Designing a minibinder against D-alanyl-D-alanine dipeptidase

An arginine on a loop of the target, the D-alanyl-D-alanine dipeptidase from Odoribacteraceae, meets both helices of this 65-residue minibinder. Every structure and effect described here is computed, and none has experimental confirmation.

Target sequence: MTNKRSILIFVFVLFLLACTGRNKTVEIAVEPGRMVEVDDSLILDERIFCSETETEKRMLSMGLVDIGKLDRRIKVKLVYATPDNFTGKVLYRELRKAYMRPLVAEKLIRAQDLLENIRTGWQIVVYDAARPMSVQREMWELVKGTSRHIFVSNPGRGGGLHNYGLAVDVTLCDSSGGFPDMGSAFDYFGEEARGDKEEELVIRGKITPEAFENRQLLRKVMTEAGFIALGSEWWHFNALPRREVIGKWERIE

Starting binder: MSRKERQKILQELMDVSFELMEILEDALEKIDDENDEIYQEIAELLDELEDFKEDVDMEYFADRK

The two are predicted to dock like this:
């Protein structure tokens, strides 16, 4: 069995390929030893560089918590960390985990407990959580002047509760890791996304009865856990009323 | 009033709120001057509409529990 440094360097090389391509000043250390132990050790200790980004450090310093770390039953698939979103762009270049205010995490863990009691092995999946205002401004610039601008909170008017770490975008996955039909994709801006017209949408064949049932399950566990559902987007939940947040909580820049 | 009629009214309020907010946000983009008095009045109305829309959402979903 190799010592800890040898194992760390081997894992580090693999981790570098996935994690620290961003650090162009550090040669890949394929051997343990003094190269990783130079007094400029922050450069040579790439595990520190891979732990949290500067954006994530700011969120942690504001008291936000990493939900995927607090409860491993809750999956995290940050949509804006991929190009597969309504903008077609990777927006979360410096944000890789779902951060949120502790009170939101408590509610989400409660929602997961409720879900487990109804559907054993089913999991809540977080598509989005705390969103920096810098990303909100980028989203806005991509949609302003188009009909899509109404679906992005205006940063000039203070943004939305995502920018306070007080909202989540969520879905369900079943016990096998499959994604049940929810009637529309996340961030779909058509009528099928409406949570306040679901019976009509089923009658018109726009969403299936199964999608309606799955949305009702999600909404049940989330609202019983203390979240507030949004009628325009089946996936979006606020942890506090908007009037209790705006002008009272610290915004995430 | 029946539950179904009440739910229909709440849905109509959501629809009207969306349409009005779209018009008002478009007006803000066209004025594009945060110091303009009309801009400020529209922004204030939008804030009130956001809170109203949230109240309608909460009422609608409370009926469905």
């Amino acid at each position: 069995m190799t010592n800890k440094r040898s194992i760390l360097i081997f894992v580090f090389v693999l981790f570098l390929l996935a994690c620290t391509g961003r650090n162009k000043t550090v040669e890949i250390a394929v051997e343990p030893g003094r190269m990783v132990e130079v007094d400029d050790s922050l450069i040579l200790d790439e595990r520190i560089f891979c732990s949290e980004t500067e954006t994530e450090k700011r969120m942690l310093s504001m008291g936000l918590v990493d939900i995927g770390k607090l409860d491993r039953r809750i999956k995290v698939k940050l949509v804006y960390a991929t190009p597969d979103n309504f903008t077609g762009k990777v927006l979360y270049r410096e944000l890789r985990k779902a951060y949120m205010r502790p009170l939101v995490a408590e509610k989400l863990i409660r929602a997961q407990d409720l879900l487990e009691n109804i559907r054993t092995g089913w999991q809540i999946v977080v598509y989005d959580a705390a969103r920096p205002m810098s990303v909100q401004r980028e989203m806005w610039e991509l949609v302003k002047g188009t009909s899509r601008h109404i679906f992005v909170s205006n940063p000039g008017r203070g943004g939305g509760l995502h920018n306070y770490g007080l909202a989540v975008d969520v879905t369900l996955c079943d016990s096998s890791g499959g994604f049940p039909d929810m009637g529309s994709a996340f961030d779909y801006f058509g009528e099928e996304a409406r949570g306040d017209k679901e019976e009509e949408l089923v009658i018109r064949g726009k969403i299936t009865p199964e999608a309606f049932e799955n949305r009702q399950l999600l909404r049940k566990v989330m609202t019983e856990a203390g979240f507030i559902a949004l009628g325009s987007e089946w996936w979006h939940f606020n942890a506090l009323p908007r009037r209790e947040v705006i002008g009272k909580w610290e915004r995430i820049e | 009033m029946s539950r179904k009629e009440r739910q229909k009214i709440l849905q109509e309020l959501m629809d009207v709120s969306f349409e009005l907010m779209e018009i008002l946000e478009d007006a803000l983009e066209k004025i594009d001057d945060e110091n303009d008095e009309i801009y400020q009045e529209i922004a204030e109305l939008l804030d009130e509409l956001e809170d109203f829309k949230e109240d309608v959402d909460m009422e609608y979903f409370a009926d469905r529990k």

That arginine is Arg157; all residues mentioned with numbers above 100 are the target's, and the rest are the binder's. Helix 1 runs from the target's Asp196 and Lys197 toward His149, and helix 2 returns past Arg242 and Arg243 to Gly195 and Arg219. Each mutant is built on, and compared with, the best design so far, called the parent sequence.

1. With serine in place of Glu25, isoleucine in place of Leu46 and threonine in place of Asp47, predicted affinity moves downward. Glu25 and Asp47 form salt bridges to Arg157 from different helices. Ser25 loses its bridge and a hydrogen bond to Asn154, while Thr47 only hydrogen-bonds to Arg157 and lets go of Arg242. Ile46 still packs against Arg157, so the lost charges are the likelier cause.

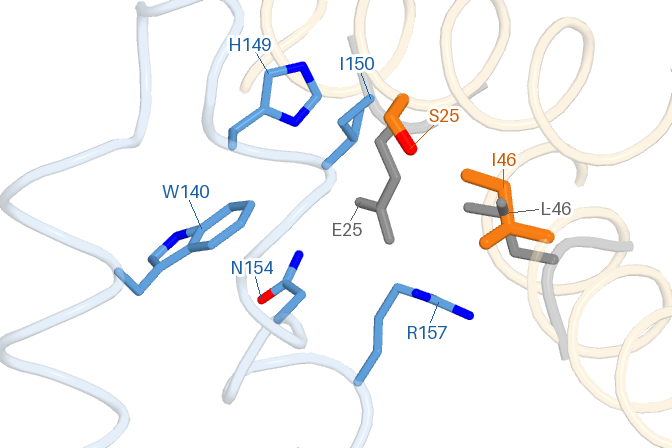
Serine in place of Glu25 and isoleucine in place of Leu46 near His149, Asn154 and Arg157, with old side chains gray, new ones orange and target residues blue. These views use one predicted model apiece and draw its polar contacts as dashes; the text goes by what most predictions agree on, which may be fewer bonds.

2. For methionine in place of Glu29 and lysine in place of Glu34, the prediction is that binding goes up. On helix 1, Glu29 lies against Lys144 and hydrogen-bonds to the Gly145 backbone. Met29 trades that bond for packing against Trp140 and His149, rings that plausibly suit a flexible, nonpolar side chain. Loop residue 34 only grazes Gly156 either way, though its contribution cannot be separated. Both changes enter the parent sequence.

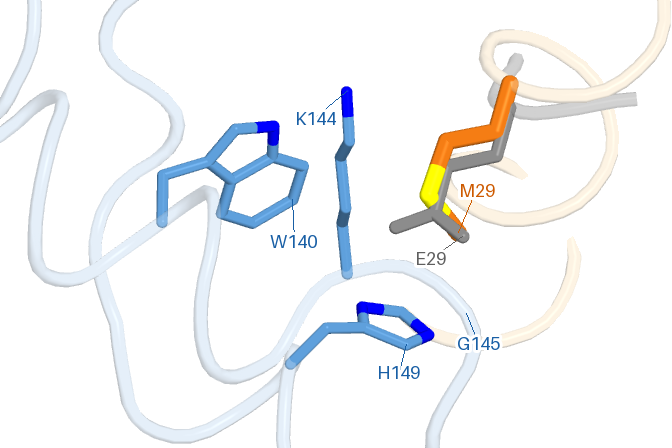
Methionine in place of Glu29, with the target's Trp140, Lys144, Gly145 and His149.

3. The mutant with isoleucine in place of Leu46, asparagine in place of Asp47 and valine in place of Phe61 is likely to bind far less avidly than the parent sequence. Ile46 stays against Arg157, but neutral Asn47 forfeits both salt bridges, keeping only hydrogen bonds to Arg242. Late in helix 2, the Phe61 ring covers Gly195, Arg219, Ala229 and Gly231, a surface valine hardly reaches. Neighbouring Tyr60 also loses its hydrogen bond to the Asp196 backbone.

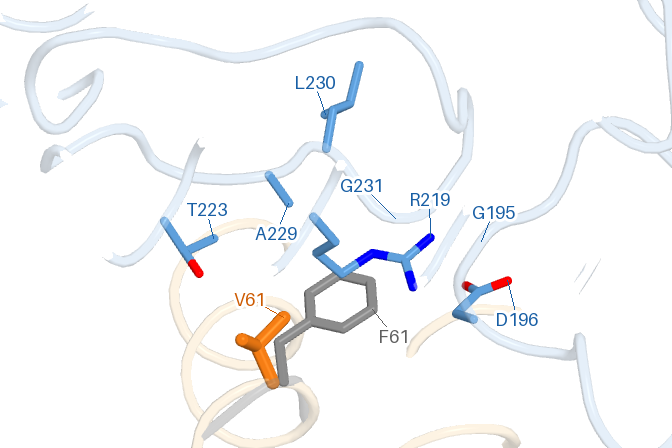
Valine in place of Phe61, with the target's Gly195, Arg219, Ala229 and Gly231.

4. On this prediction, glutamine in place of Lys34, lysine in place of Glu50 and glutamine in place of Asp51 would make binding much weaker. Glu50 pairs with Arg157 and Arg242, whereas Lys50 sets a positive charge beside Arg242. Gln51 exchanges another Arg242 bridge for a hydrogen bond to the Arg243 backbone, and Glu25 loses its bond to Asn154. Residue 34 has little contact to lose, so I suspect the electrostatics of helix 2.

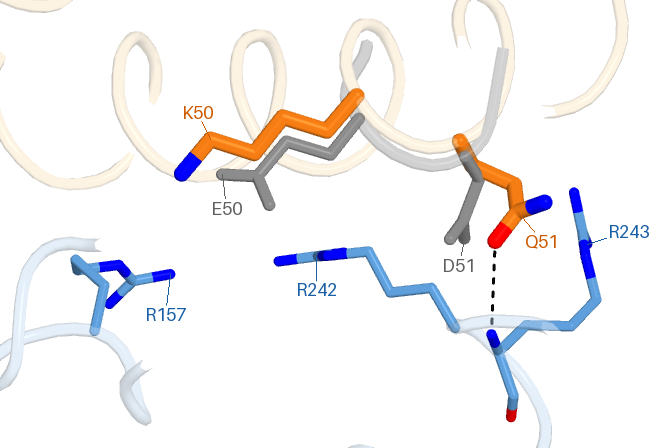
Lysine in place of Glu50 and glutamine in place of Asp51, with the target's Arg157, Arg242 and Arg243.

5. Once it has lysine in place of Glu25, phenylalanine in place of Tyr60 and histidine in place of Phe61, the binder is expected to hold the target far more loosely. It cannot be placed reliably, so its new contacts are unknown. From the old ones, lysine might repel Arg157, phenylalanine lacks the hydroxyl that could bond to Asp196, and histidine offers a smaller, more polar ring.

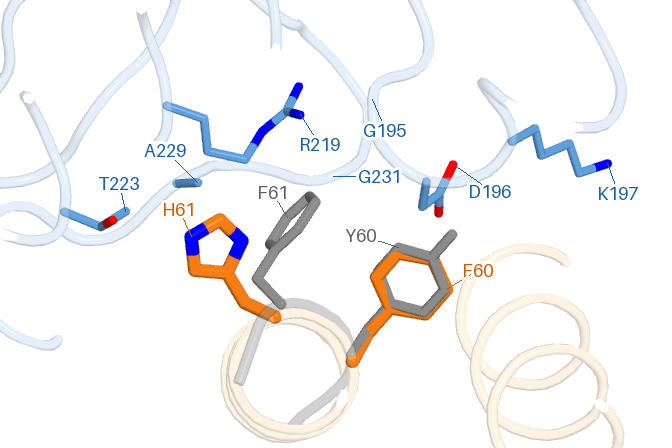
Histidine in place of Phe61 and phenylalanine in place of Tyr60, laid onto the parent's pose near the target's Asp196 and Arg219.

6. With threonine in place of Leu28, glutamate in place of Asp51 and valine in place of Lys53, computed affinity falls steeply. Thr28 gives up leucine's packing against Arg157, and Val53 loses marginal contacts with Leu230 and Ser232. Glu51 keeps the charge yet no longer bridges to Arg242, suggesting that side-chain length matters here. The backbone hydrogen bond from Asp47 to Arg242 also goes.

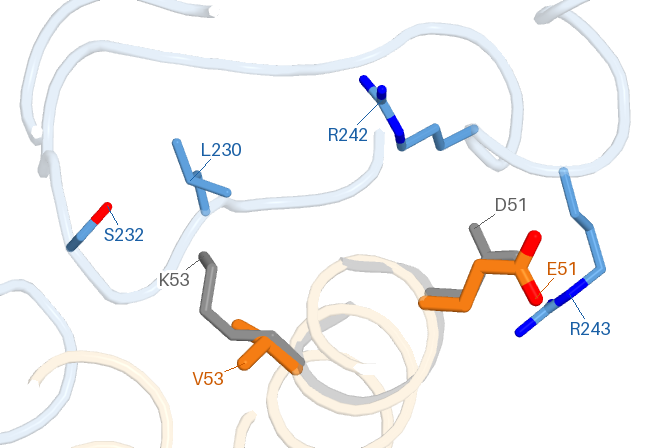
Glutamate in place of Asp51 and valine in place of Lys53, with the target's Leu230, Ser232, Arg242 and Arg243.

7. For serine in place of Phe18 and threonine in place of Glu25, the predicted call is that binding is down. Both shorten side chains on helix 1. Ser18 leaves Ser232, and Thr25 keeps His149 but reaches neither Asn154 nor Arg157. The effect seems to spread to helix 2, where Glu50 loses both salt bridges and Asp47 its backbone bond to Arg242.

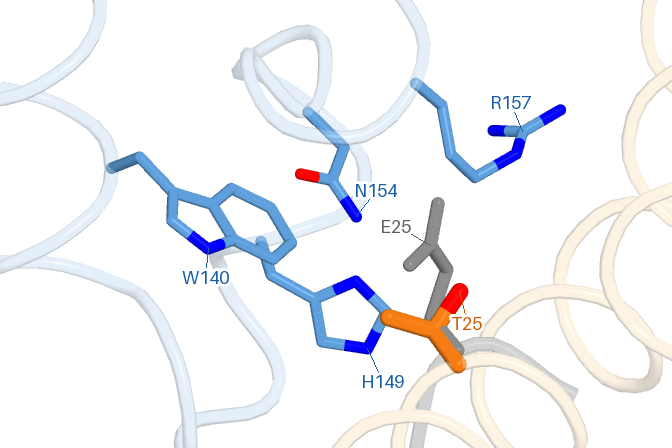
Threonine in place of Glu25, with the target's His149, Asn154 and Arg157.

8. The mutant with valine in place of Leu28 and serine in place of Leu46 is predicted to bind less avidly than the parent sequence. Both leucines rest against Arg157; valine makes no lasting contact and serine only brushes it. Glu50 again loses both bridges, so the leucines may help hold the arginine where the acids can reach it.

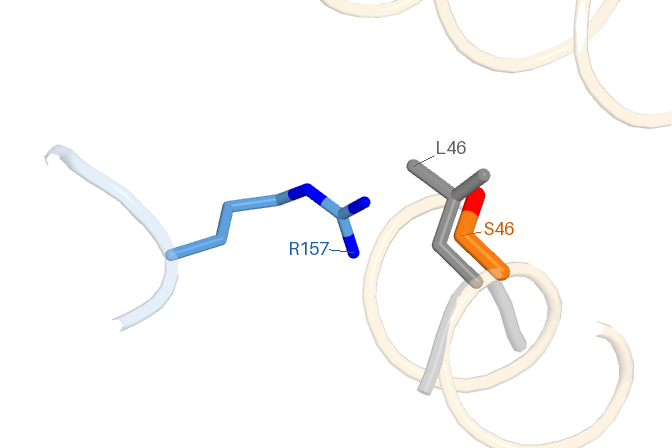
Serine in place of Leu46, with the target's Arg157.

9. As modelled, asparagine in place of Asp51 and glutamine in place of Phe61 would weaken binding. Asn51 reduces the Arg242 salt bridge to a hydrogen bond, Gln61 merely skims the surface the ring covered, and Tyr60 loses its bond to Asp196. The binder's Arg64 gains a bond to the Gly195 backbone and a bridge to Glu198, but approaches the like-charged Arg219 and apparently does not compensate.

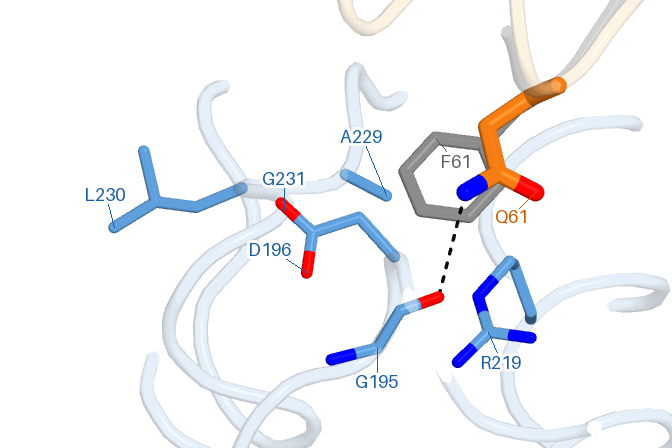
Glutamine in place of Phe61, with the target's Gly195, Arg219 and Ala229.

10. Given threonine in place of Glu25 and tyrosine in place of both Asp55 and Phe61, the binder is expected to attach much more loosely. Thr25 again keeps only His149, and Tyr55 abandons the Arg243 salt bridge without finding another partner. Tyr61 hydrogen-bonds to the Gly195 backbone but leaves Gly231, and Tyr60 loses its Asp196 bond. Even an added hydroxyl may disturb this corner, although the two missing acids could explain the drop.

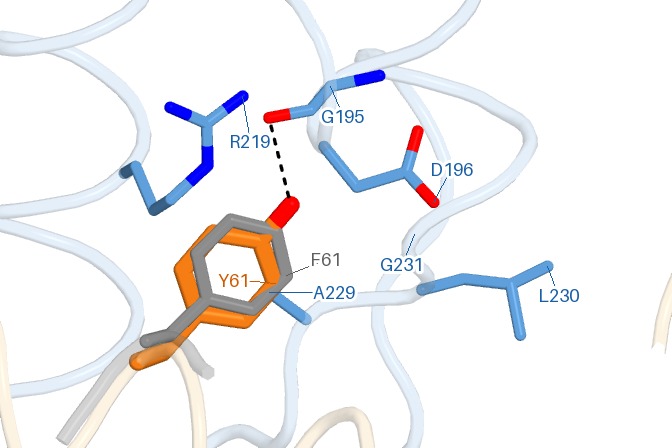
Tyrosine in place of Phe61, with the target's Gly195, Arg219, Ala229 and Gly231.

11. With glutamine in place of Asp51, asparagine in place of Glu54 and serine in place of Lys65, modelled affinity declines. Gln51 disengages from Arg242 and Arg243. The shorter Asn54 still lies against Arg242, but loses Pro241 and the hydrogen bonds to Asn238 and the Arg242 backbone. Terminal Ser65 sheds only a glancing contact with Gln216. Elsewhere some contacts form, while Glu25, Asp26 and Leu28 each lose one.

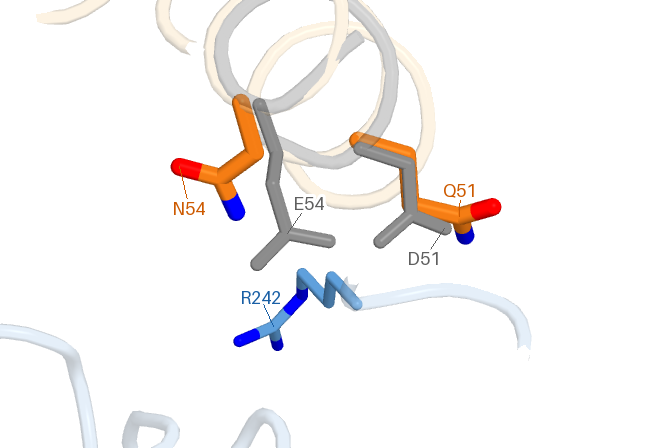
Asparagine in place of Glu54 and glutamine in place of Asp51 near the target's Arg242, with the old binder laid onto the new pose.

12. For glutamate in place of Asp51, alanine in place of Asp57 and leucine in place of Tyr60, the prediction is that binding is sharply down. No trustworthy arrangement emerges, so any explanation is tentative. Alanine would remove a like charge near Asp196, but also the side chain that meets Leu230 and Gly231. Leucine lacks tyrosine's ring and hydroxyl, and Glu51 may again miss Arg242.

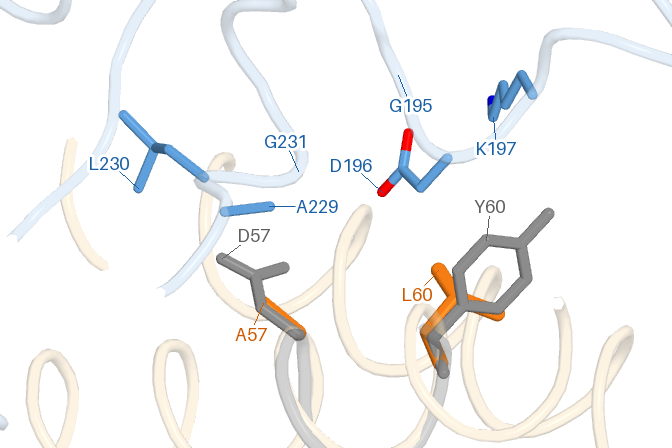
Alanine in place of Asp57 and leucine in place of Tyr60, laid onto the parent's pose near the target's Asp196, Leu230 and Gly231.

13. The mutant with tyrosine in place of both Glu22 and Asp57 and serine in place of Met58 is expected to bind far less avidly than the parent sequence. Residue 22 moves from Ile150 to His149, and Ser58 scarcely reaches Ile228, where methionine packed. Tyr57 spreads over Gly195, Asp196 and Ala229 through Gly231, but lacks aspartate's hydrogen bond to the Gly231 backbone. Glu50 loses its bridges and Asp26 its bond to His149, so broader packing seems a poor trade here.

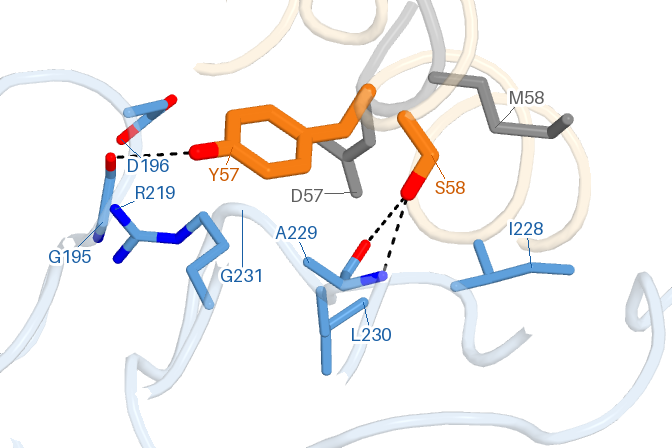
Tyrosine in place of Asp57 and serine in place of Met58, with the target's Asp196, Ile228 and Gly231.

14. On this prediction, methionine in place of Phe18, aspartate in place of Glu50 and valine in place of Met58 would make binding stronger. Met18 keeps the contact with Ser232, Asp50 keeps the bridges to Arg157 and Arg242, and Val58 largely withdraws from Ile228. Asp51 gains a bridge to Arg243, perhaps because the shorter neighbouring acid seats helix 2 better, but the contacts do not show which change is responsible. All three join the parent sequence.

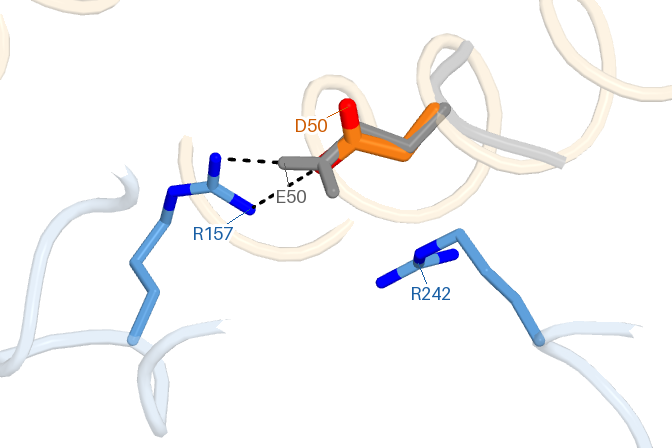
Aspartate in place of Glu50, with the target's Arg157 and Arg242.

15. Once it carries histidine in place of Glu22, glutamine in place of Glu25 and asparagine in place of Tyr60, the binder is predicted to bind far more loosely. Its position is too uncertain for contacts to be read. Glutamine cannot form the salt bridge to Arg157, asparagine may be too short to reach Asp196, and the packing of residue 22 against Ile150 may or may not survive.

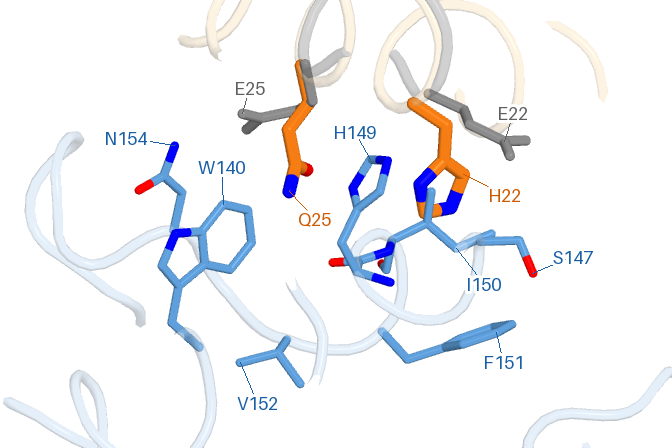
Glutamine in place of Glu25 and histidine in place of Glu22, laid onto the parent's pose near the target's His149, Ile150 and Asn154.

The best design is mutant 14, which differs from the start by Met18, Met29, Lys34, Asp50 and Val58. It is predicted to bind far better than the starting binder, with a confidently modelled interface.

Final binder: MSRKERQKILQELMDVSMELMEILEDALMKIDDKNDEIYQEIAELLDELDDFKEDVDVEYFADRK

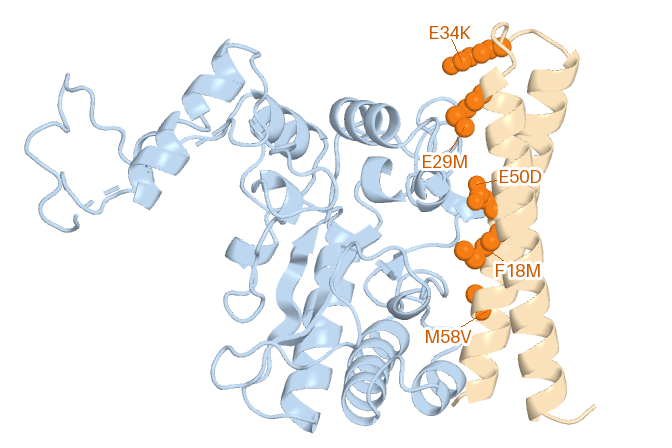
The final complex, with the target pale blue, the binder pale orange and side chains that differ from the start as orange spheres.

Against this target, the predictions favor acids facing the arginines: Glu25, Asp47 and Asp50 at Arg157, and Asp50, Asp51, Glu54 and Asp55 along Arg242 and Arg243. Either acid makes the bridges from position 50, whereas position 51 appears to need aspartate. They also favor nonpolar support, with Leu28 and Leu46 against Arg157, methionine at 29 against Trp140 and His149, and phenylalanine at 61 across Gly195, Arg219 and Ala229. Nearby, Asp57 and Tyr60 supply hydrogen bonds to the target's backbone, and every mutant lacking Tyr60 loses a dependable placement. Positions 18, 34 and 58 allow some latitude. With the caution that changes always come in groups here, the predictions argue against neutralizing or reversing the arginine-facing acids, shrinking the two leucines, or replacing the aromatic pair at 60 and 61.